Recognition of a DUF413 domain by a helical minibinder

The site on this DUF413 domain-containing protein from Alteromonadales posed a problem of mixed chemistry. Small hydrophobic patches lay among polar loop residues, several glutamates and an arginine, so a binder had to cover nonpolar surface while accommodating charges of both signs. All structures and outcomes reported here came from a computational model and, however plausible, were not confirmed by experiment.

Target sequence: MPLVHGFIFENKFYDDTHFPHGFGKTGDFTIAEAEILTDIGRRLHMLEQEVCTPTNEVEKQFSQMCKEQSEGQTRIELLWQKYRRLTVYKPFHNLNGGRAA

Starting binder sequence: SIEELYEILDRAERGEESLDMEMTRFFQAFYNFAEENREKYGDEIIKRFLILNRVEVELVRRARREGISEDELRREIVREARELIEEFERRQ

The two are predicted to dock like this:
Amino acid sequence: MPLVHGFIFENKFYDDTHFPHGFGKTGDFTIAEAEILTDIGRRLHMLEQEVCTPTNEVEKQFSQMCKEQSEGQTRIELLWQKYRRLTVYKPFHNLNGGRAA
Amino acid sequence: SIEELYEILDRAERGEESLDMEMTRFFQAFYNFAEENREKYGDEIIKRFLILNRVEVELVRRARREGISEDELRREIVREARELIEEFERRQ
């Protein structure tokens, strides 16, 4: 079974909503980061959503980070946290600055 | 092989590509080596892989905090990686 940095390769990972031209085109990710995210982002997402079981210590550590919401300890863990911060956190109330008051 | 890991570190030290790309190749090779030798070395080799990942993360953070050059960061990361692998070899 092919492993990329300890994670099972599923399918290429894309996010057409936030990165319609690929992860490497916005200045948010290095070339290496974009390649890694494309290769294993789907597996990382599956582990975070708990729709698969970790198969080794690398995946178990990643999954534990997600469950505990702890700070990432590896390049991959920090990369995923960066991606999630760029795509999932949308504090609508903060964006509207001037409250309805 | 372990010789492949040392060869990648030598290339990383010379700076032929960005440090980020060289360390990406190194960690992939290290993980491959650990999996190929899992029956022989057990969990210890994977634990060293994870320790080195954490060391690299902390060195990058320190370099950003202290304004350490990429060349100096590169040397520090490569040195730590060599020391960890050499220590692992000595324990075998």

The 92-residue binder presented its second and third helices to the site. Between them they reached the target's N-terminal loop (Leu3 to Gly6), the patch from Thr30 to Ile36, the helix bearing Glu57, Val58 and Gln61, and the stretch from Glu71 to Leu78. Every change was made in the binder, and each candidate was built from and compared with the baseline, the best design up to that point.

1. With valine in place of Thr24 and leucine in place of Arg61, predicted affinity decreased. On the second helix, Thr24 had hydrogen-bonded to target Arg75 and rested against Ala32 and Ile36; valine, similar in shape but lacking a hydroxyl, kept only Ile36. On the third helix, leucine gave up the salt bridge to target Glu71. Binder Phe27 and Glu56 also stopped packing against Arg75, and either change could have been responsible.

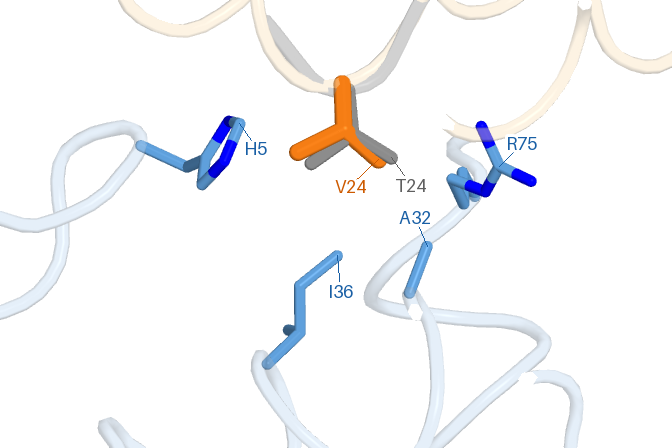
Valine in place of Thr24 near target Ala32, Ile36 and Arg75, with the old side chain gray, the new one orange and target residues blue. In every panel, a dashed line is a polar contact in that particular model; the discussion ignores those that don't recur across predictions.

2. A candidate with phenylalanine in place of Glu35, glutamate in place of Lys47 and arginine in place of Asn53 ranked far worse. The model could not place it reliably. Glu35 had lain against target Leu3 and Asn53 against Thr74, while Lys47 had no lasting contact. A long cationic side chain at 53 may have fitted poorly so near target Arg75, although it was not tested alone.

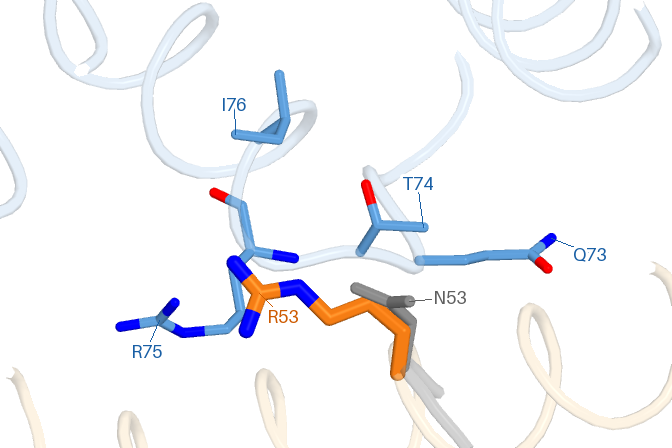
Arginine in place of Asn53, overlaid on the baseline pose, with target Gln73, Thr74, Arg75 and Ile76.

3. Glutamine in place of both Tyr31 and Arg54 was predicted to be strongly deleterious, and no dependable complex emerged. Arg54 had only grazed target Gln73, whereas the Tyr31 ring had spanned Leu3, His5, Gly6 and Val58. A flexible amide offers no such flat surface, which made the loss of tyrosine the likelier cause.

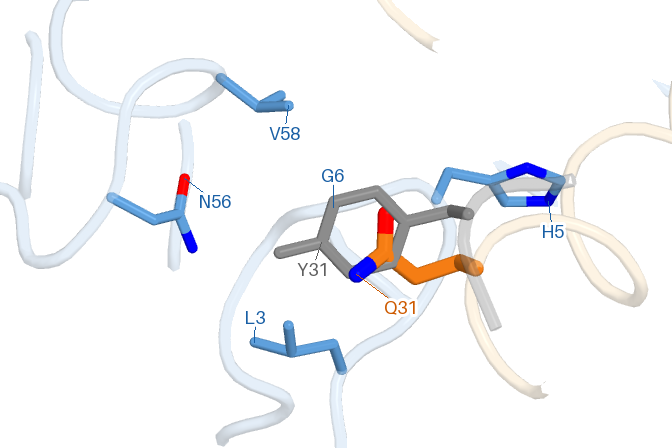
Glutamine in place of Tyr31, with target Leu3, His5, Gly6 and Val58.

4. Glutamate in place of Asp20, glutamine in place of Arg54 and methionine in place of Arg61 gave what was expected to be a much weaker binder. Glutamate kept the hydrogen bond to target Thr30 but lost the salt bridge and backbone hydrogen bond that Asp20 had made with Arg75. Methionine traded target Glu71 for Leu78, and position 54 stayed marginal. The extra methylene at 20 may have misplaced the carboxylate, though the changes were not separated.

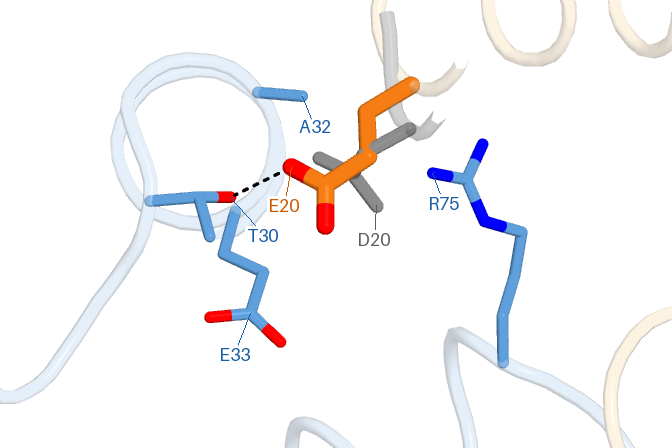
Glutamate in place of Asp20, with target Thr30, Ala32, Glu33 and Arg75.

5. Predicted affinity fell sharply with tyrosine in place of Met23 and threonine in place of Leu50. The binder's position became uncertain. Met23 had merely brushed target Arg75, but Leu50, on the third helix, had covered Glu57, Val58 and Gln61. Threonine is shorter, more polar and less suited to a helix, so it may have left that surface uncovered; crowding by the tyrosine was also possible.

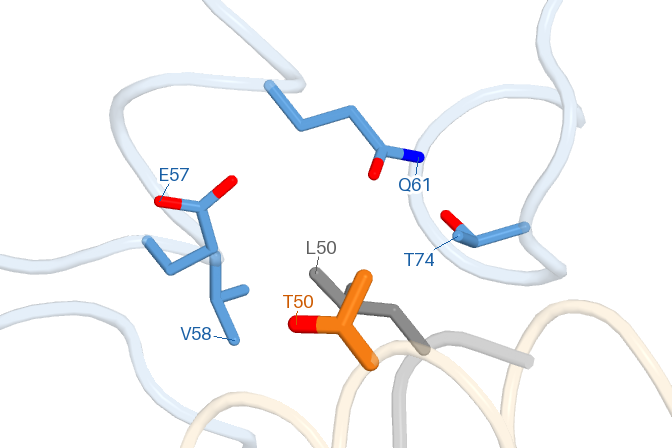
Threonine in place of Leu50, with target Glu57, Val58, Gln61 and Thr74.

6. Combining glutamine in place of Tyr31 with arginine in place of Asn53 produced a far worse ranking. No reliable arrangement was found once the ring on target Leu3, His5, Gly6 and Val58 and the small amide against Thr74 were both gone. Each change had already appeared in a poorly ranked candidate, so their effects remained entangled.

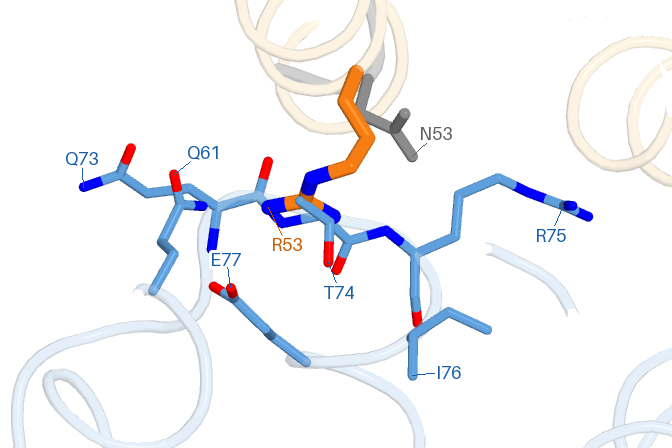
Arginine in place of Asn53, overlaid on the baseline pose, with target Gln61 and Gln73 to Glu77.

7. Glycine in place of Ser1 and aspartate in place of Phe27 were together predicted to be beneficial. Position 1 made no steady target contact in either form. At 27, on the second helix, packing against target Arg75 gave way to a salt bridge. Binder Met23 also settled against that arginine, while binder Glu56 lost its hold on it. The new ion pair was a plausible source of the gain, and both changes entered the baseline.

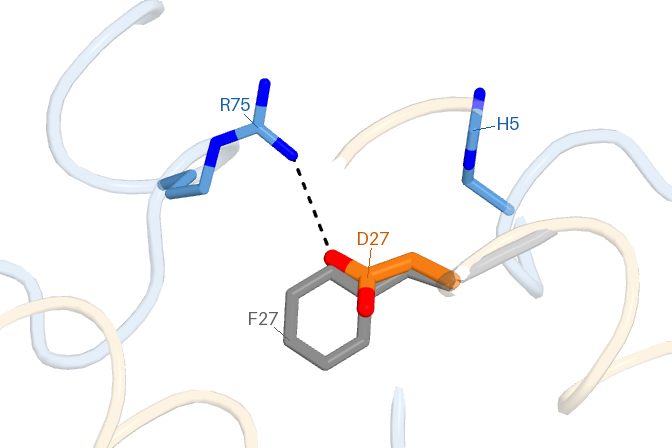
Aspartate in place of Phe27, with target His5 and Arg75.

8. With tyrosine in place of Leu50 and leucine in place of Asn53, the candidate was expected to bind much more weakly. Tyrosine retained target Gln61 and reached Thr74 but left Glu57 and Val58. Leucine still met Thr74, though its side chain could form no hydrogen bonds. New contacts from binder Gln28 and Tyr31 suggested that the bulkier pair had shifted the fit, with no net benefit.

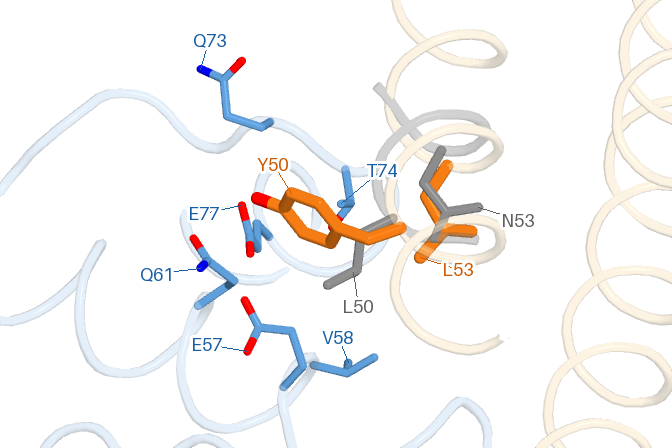
Tyrosine in place of Leu50 and leucine in place of Asn53, with target Glu57, Val58, Gln61 and Thr74.

9. Leucine in place of Asp20, together with phenylalanine in place of Tyr31, greatly decreased predicted affinity. The resulting complex was too uncertain to interpret. Leucine could not reproduce the side-chain bonds of Asp20 to target Thr30 and Arg75, whereas phenylalanine preserved the ring that had lain on His5, Gly6 and Val58. Position 20 was therefore the stronger suspect, although a role for the tyrosine hydroxyl was not excluded.

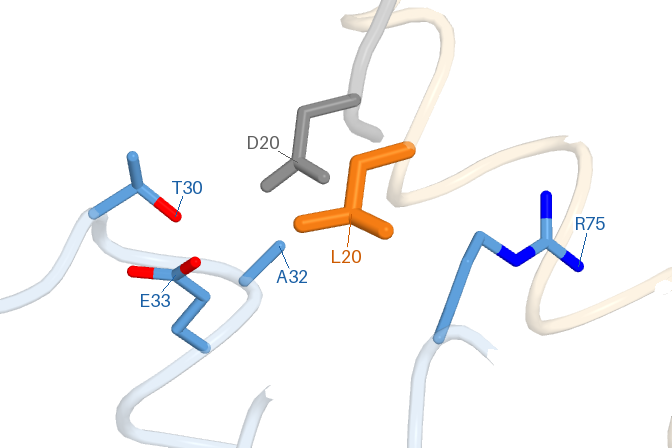
Leucine in place of Asp20, with target Thr30, Ala32, Glu33 and Arg75.

10. The candidate carrying threonine in place of Val57 and glutamine in place of Arg61 ranked much worse. On the third helix, Val57 had nestled against target Thr74, Arg75 and Leu78. Threonine hydrogen-bonded to the Arg75 backbone but packed only against Leu78, and glutamine lost the Glu71 salt bridge. The new hydrogen bond apparently did not repay what was surrendered.

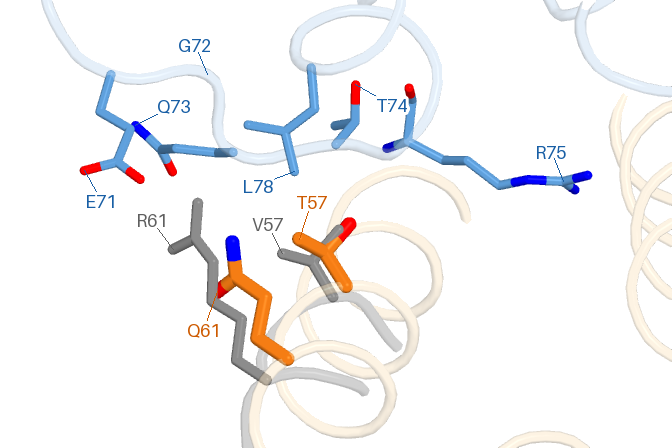
Threonine in place of Val57 and glutamine in place of Arg61, with target Glu71, Thr74, Arg75 and Leu78.

11. Threonine in place of Val57, now with leucine in place of Arg61, was predicted to be highly deleterious. Threonine made the same exchange as before, and leucine left target Glu71 and scarcely reached Leu78. A similar outcome with a polar or a nonpolar residue at 61 pointed toward the shared threonine, although both candidates also lacked the arginine.

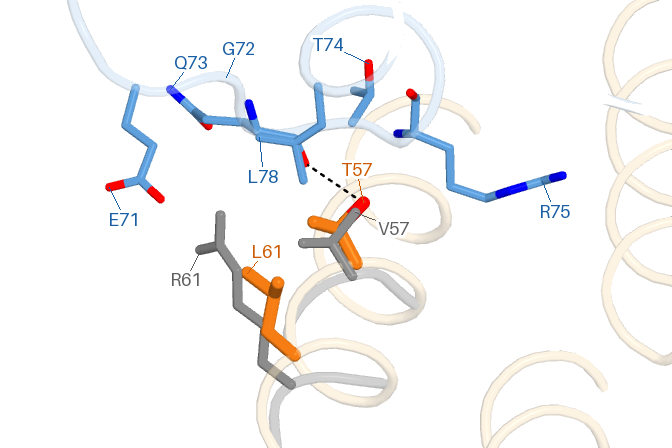
Threonine in place of Val57 and leucine in place of Arg61, with target Glu71, Thr74, Arg75 and Leu78.

12. Predicted affinity increased with phenylalanine in place of Asp27, glutamine in place of Lys47 and leucine in place of Ala81. The restored ring packed against target Arg75 instead of forming a salt bridge. Gln47 lightly touched target Glu57, and Leu81, on the fourth helix, had no lasting target contact. Binder Thr24 regained Ala32, and Asn53 acquired a hydrogen bond to the Arg75 backbone. Since reversing the earlier change at 27 accompanied another gain, neither residue was clearly superior there. All three changes were carried forward.

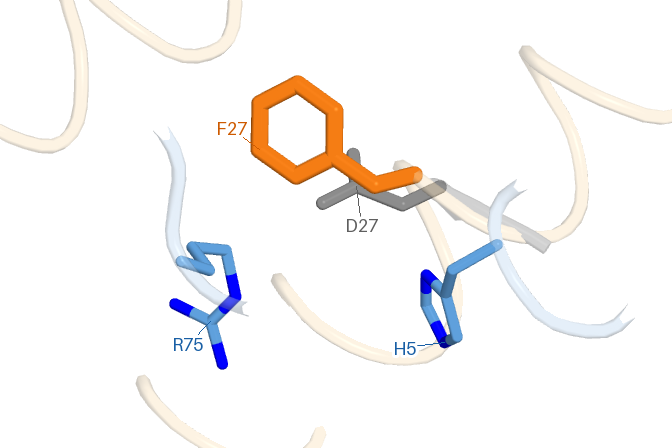
Phenylalanine in place of Asp27, with target His5 and Arg75.

13. Glycine in place of Asp43, phenylalanine in place of Leu50 and alanine in place of Arg54 were predicted to be neutral overall. Glycine removed a negative charge near target Glu57, and phenylalanine extended the contact at 50 from Gln61 to Glu57, Val58 and Thr74. Alanine, however, lost the packing and backbone hydrogen bond with target Gln73. Gains and losses may have cancelled, and the baseline was retained.

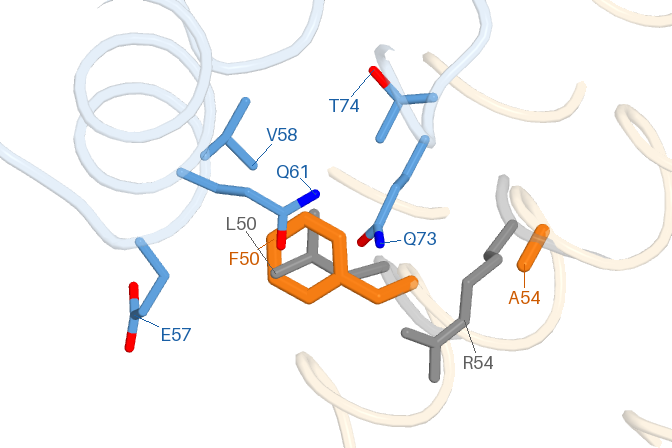
Phenylalanine in place of Leu50 and alanine in place of Arg54, with target Glu57, Val58, Gln61, Gln73 and Thr74.

14. Alanine in place of Tyr31 and glycine in place of Glu56 yielded an expected binder far weaker than the baseline. It could not be positioned with confidence. Alanine removed the ring spanning the target's N-terminal loop and Val58. Glycine removed a salt bridge to target Arg75, present in this baseline, and may also have loosened the third helix.

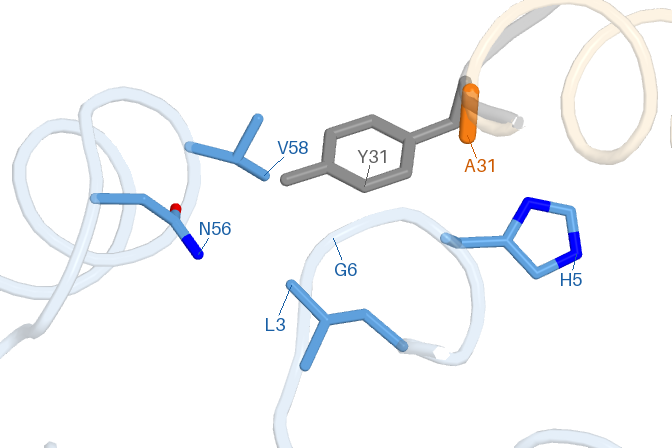
Alanine in place of Tyr31, overlaid on the baseline pose, with target Leu3, His5, Gly6 and Val58.

15. With serine in place of Met23 and histidine in place of Arg61, the design ranked worse. Serine hardly reached target Arg75, against which methionine had packed. Histidine kept neither the Glu71 salt bridge nor the arginine's hydrogen bond to the Gly72 backbone. Binder Asn53 also lost its bond to the Arg75 backbone, so the cost may have been spread across several positions.

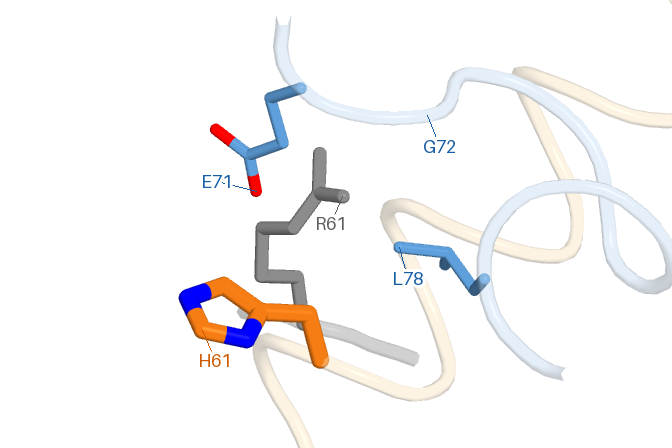
Histidine in place of Arg61, with target Glu71, Gly72 and Leu78.

16. A large decrease in predicted affinity followed glutamine in place of Tyr31, leucine in place of Phe49 and threonine in place of Asn53. No trustworthy complex was obtained. Both aromatic residues had leaned on target Val58, and Asn53 had engaged Thr74 and the Arg75 backbone. Shrinking both rings probably weakened the packing at Val58, in keeping with the other replacements of Tyr31.

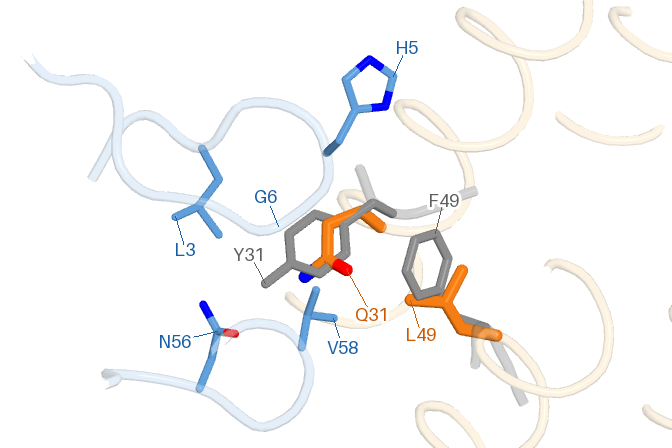
Glutamine in place of Tyr31 and leucine in place of Phe49, with target Leu3, His5, Gly6 and Val58.

17. Valine in place of Asp20 and histidine in place of Arg61 were predicted to be severely deleterious, leaving the binding mode unresolved. Valine removed a charge near target Glu33, but also the carboxylate that had engaged Thr30 and Arg75. Histidine at 61 had been part of a milder loss in candidate 15, which implicated position 20.

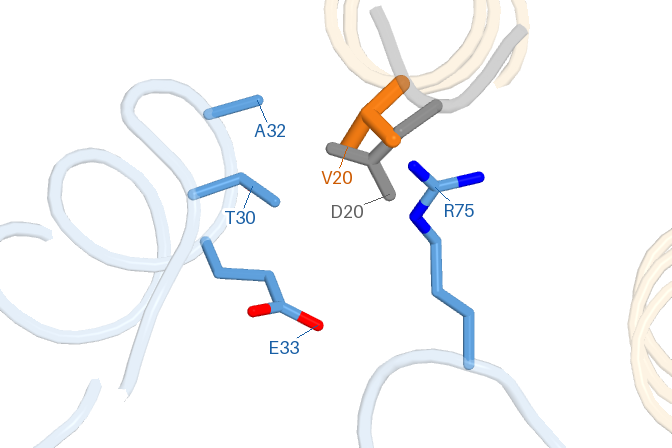
Valine in place of Asp20, with target Thr30, Ala32, Glu33 and Arg75.

18. Aspartate in place of Asn32 and glutamate in place of Arg61 gave a candidate expected to be a stronger binder. Asp32, on the second helix, only skimmed target Pro2 and Leu3. Glu61 gave up the bonds to target Glu71 and Gly72 and set a like charge beside Glu71. These contacts did not explain the gain, but they indicated that the salt bridge at 61 was dispensable in this setting. Both changes were kept.

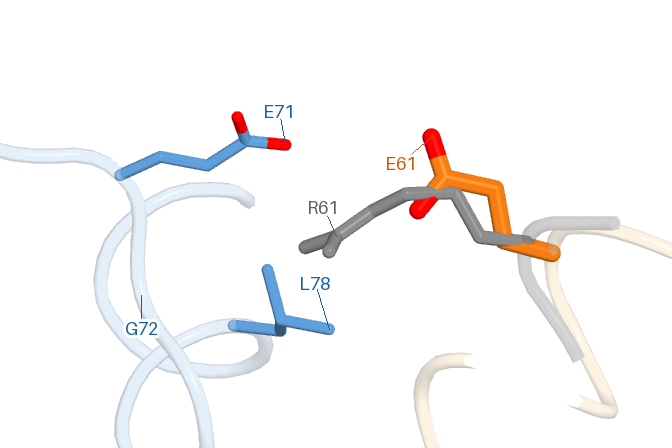
Glutamate in place of Arg61, with target Glu71, Gly72 and Leu78.

Candidate 18 was the best design overall, ranking far better than the start and forming a confidently modelled interface. It differed from the start by Gly1, Asp32, Gln47, Glu61 and Leu81, none of which packed firmly against the target.

Final binder sequence: GIEELYEILDRAERGEESLDMEMTRFFQAFYDFAEENREKYGDEIIQRFLILNRVEVELVERARREGISEDELRREIVRELRELIEEFERRQ

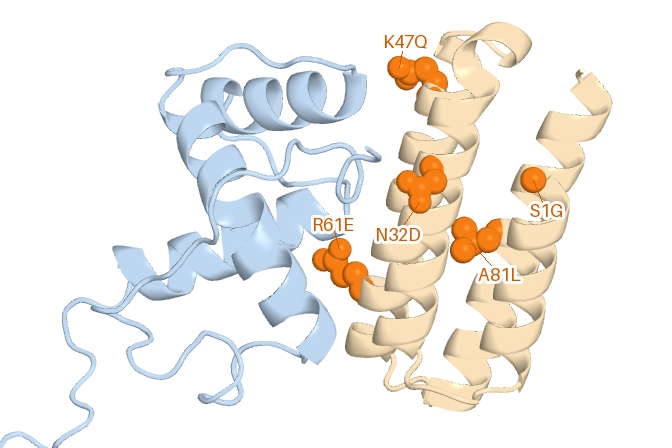
The final complex, with the target pale blue, the binder pale orange and side chains that differ from the start shown as orange spheres.

The predictions favored a binder that surrounded target Arg75 with complementary groups: a short carboxylate at 20 that also bonded to Thr30, a hydroxyl at 24, a ring or carboxylate at 27, a small amide at 53 and, in the final design, a glutamate at 56. They also favored nonpolar cover, with Tyr31 across the target's N-terminal loop, Phe49 on Val58, leucine or possibly phenylalanine at 50, and valine at 57 against Thr74, Arg75 and Leu78. Because changes came in groups, these preferences remained inferences, firmest for Asp20 and Tyr31, whose replacement always accompanied a large predicted loss. The changes to avoid were a longer or nonpolar residue at 20, loss of the tyrosine at 31, arginine, leucine or threonine at 53, and hydroxyl-bearing side chains at 50 or 57.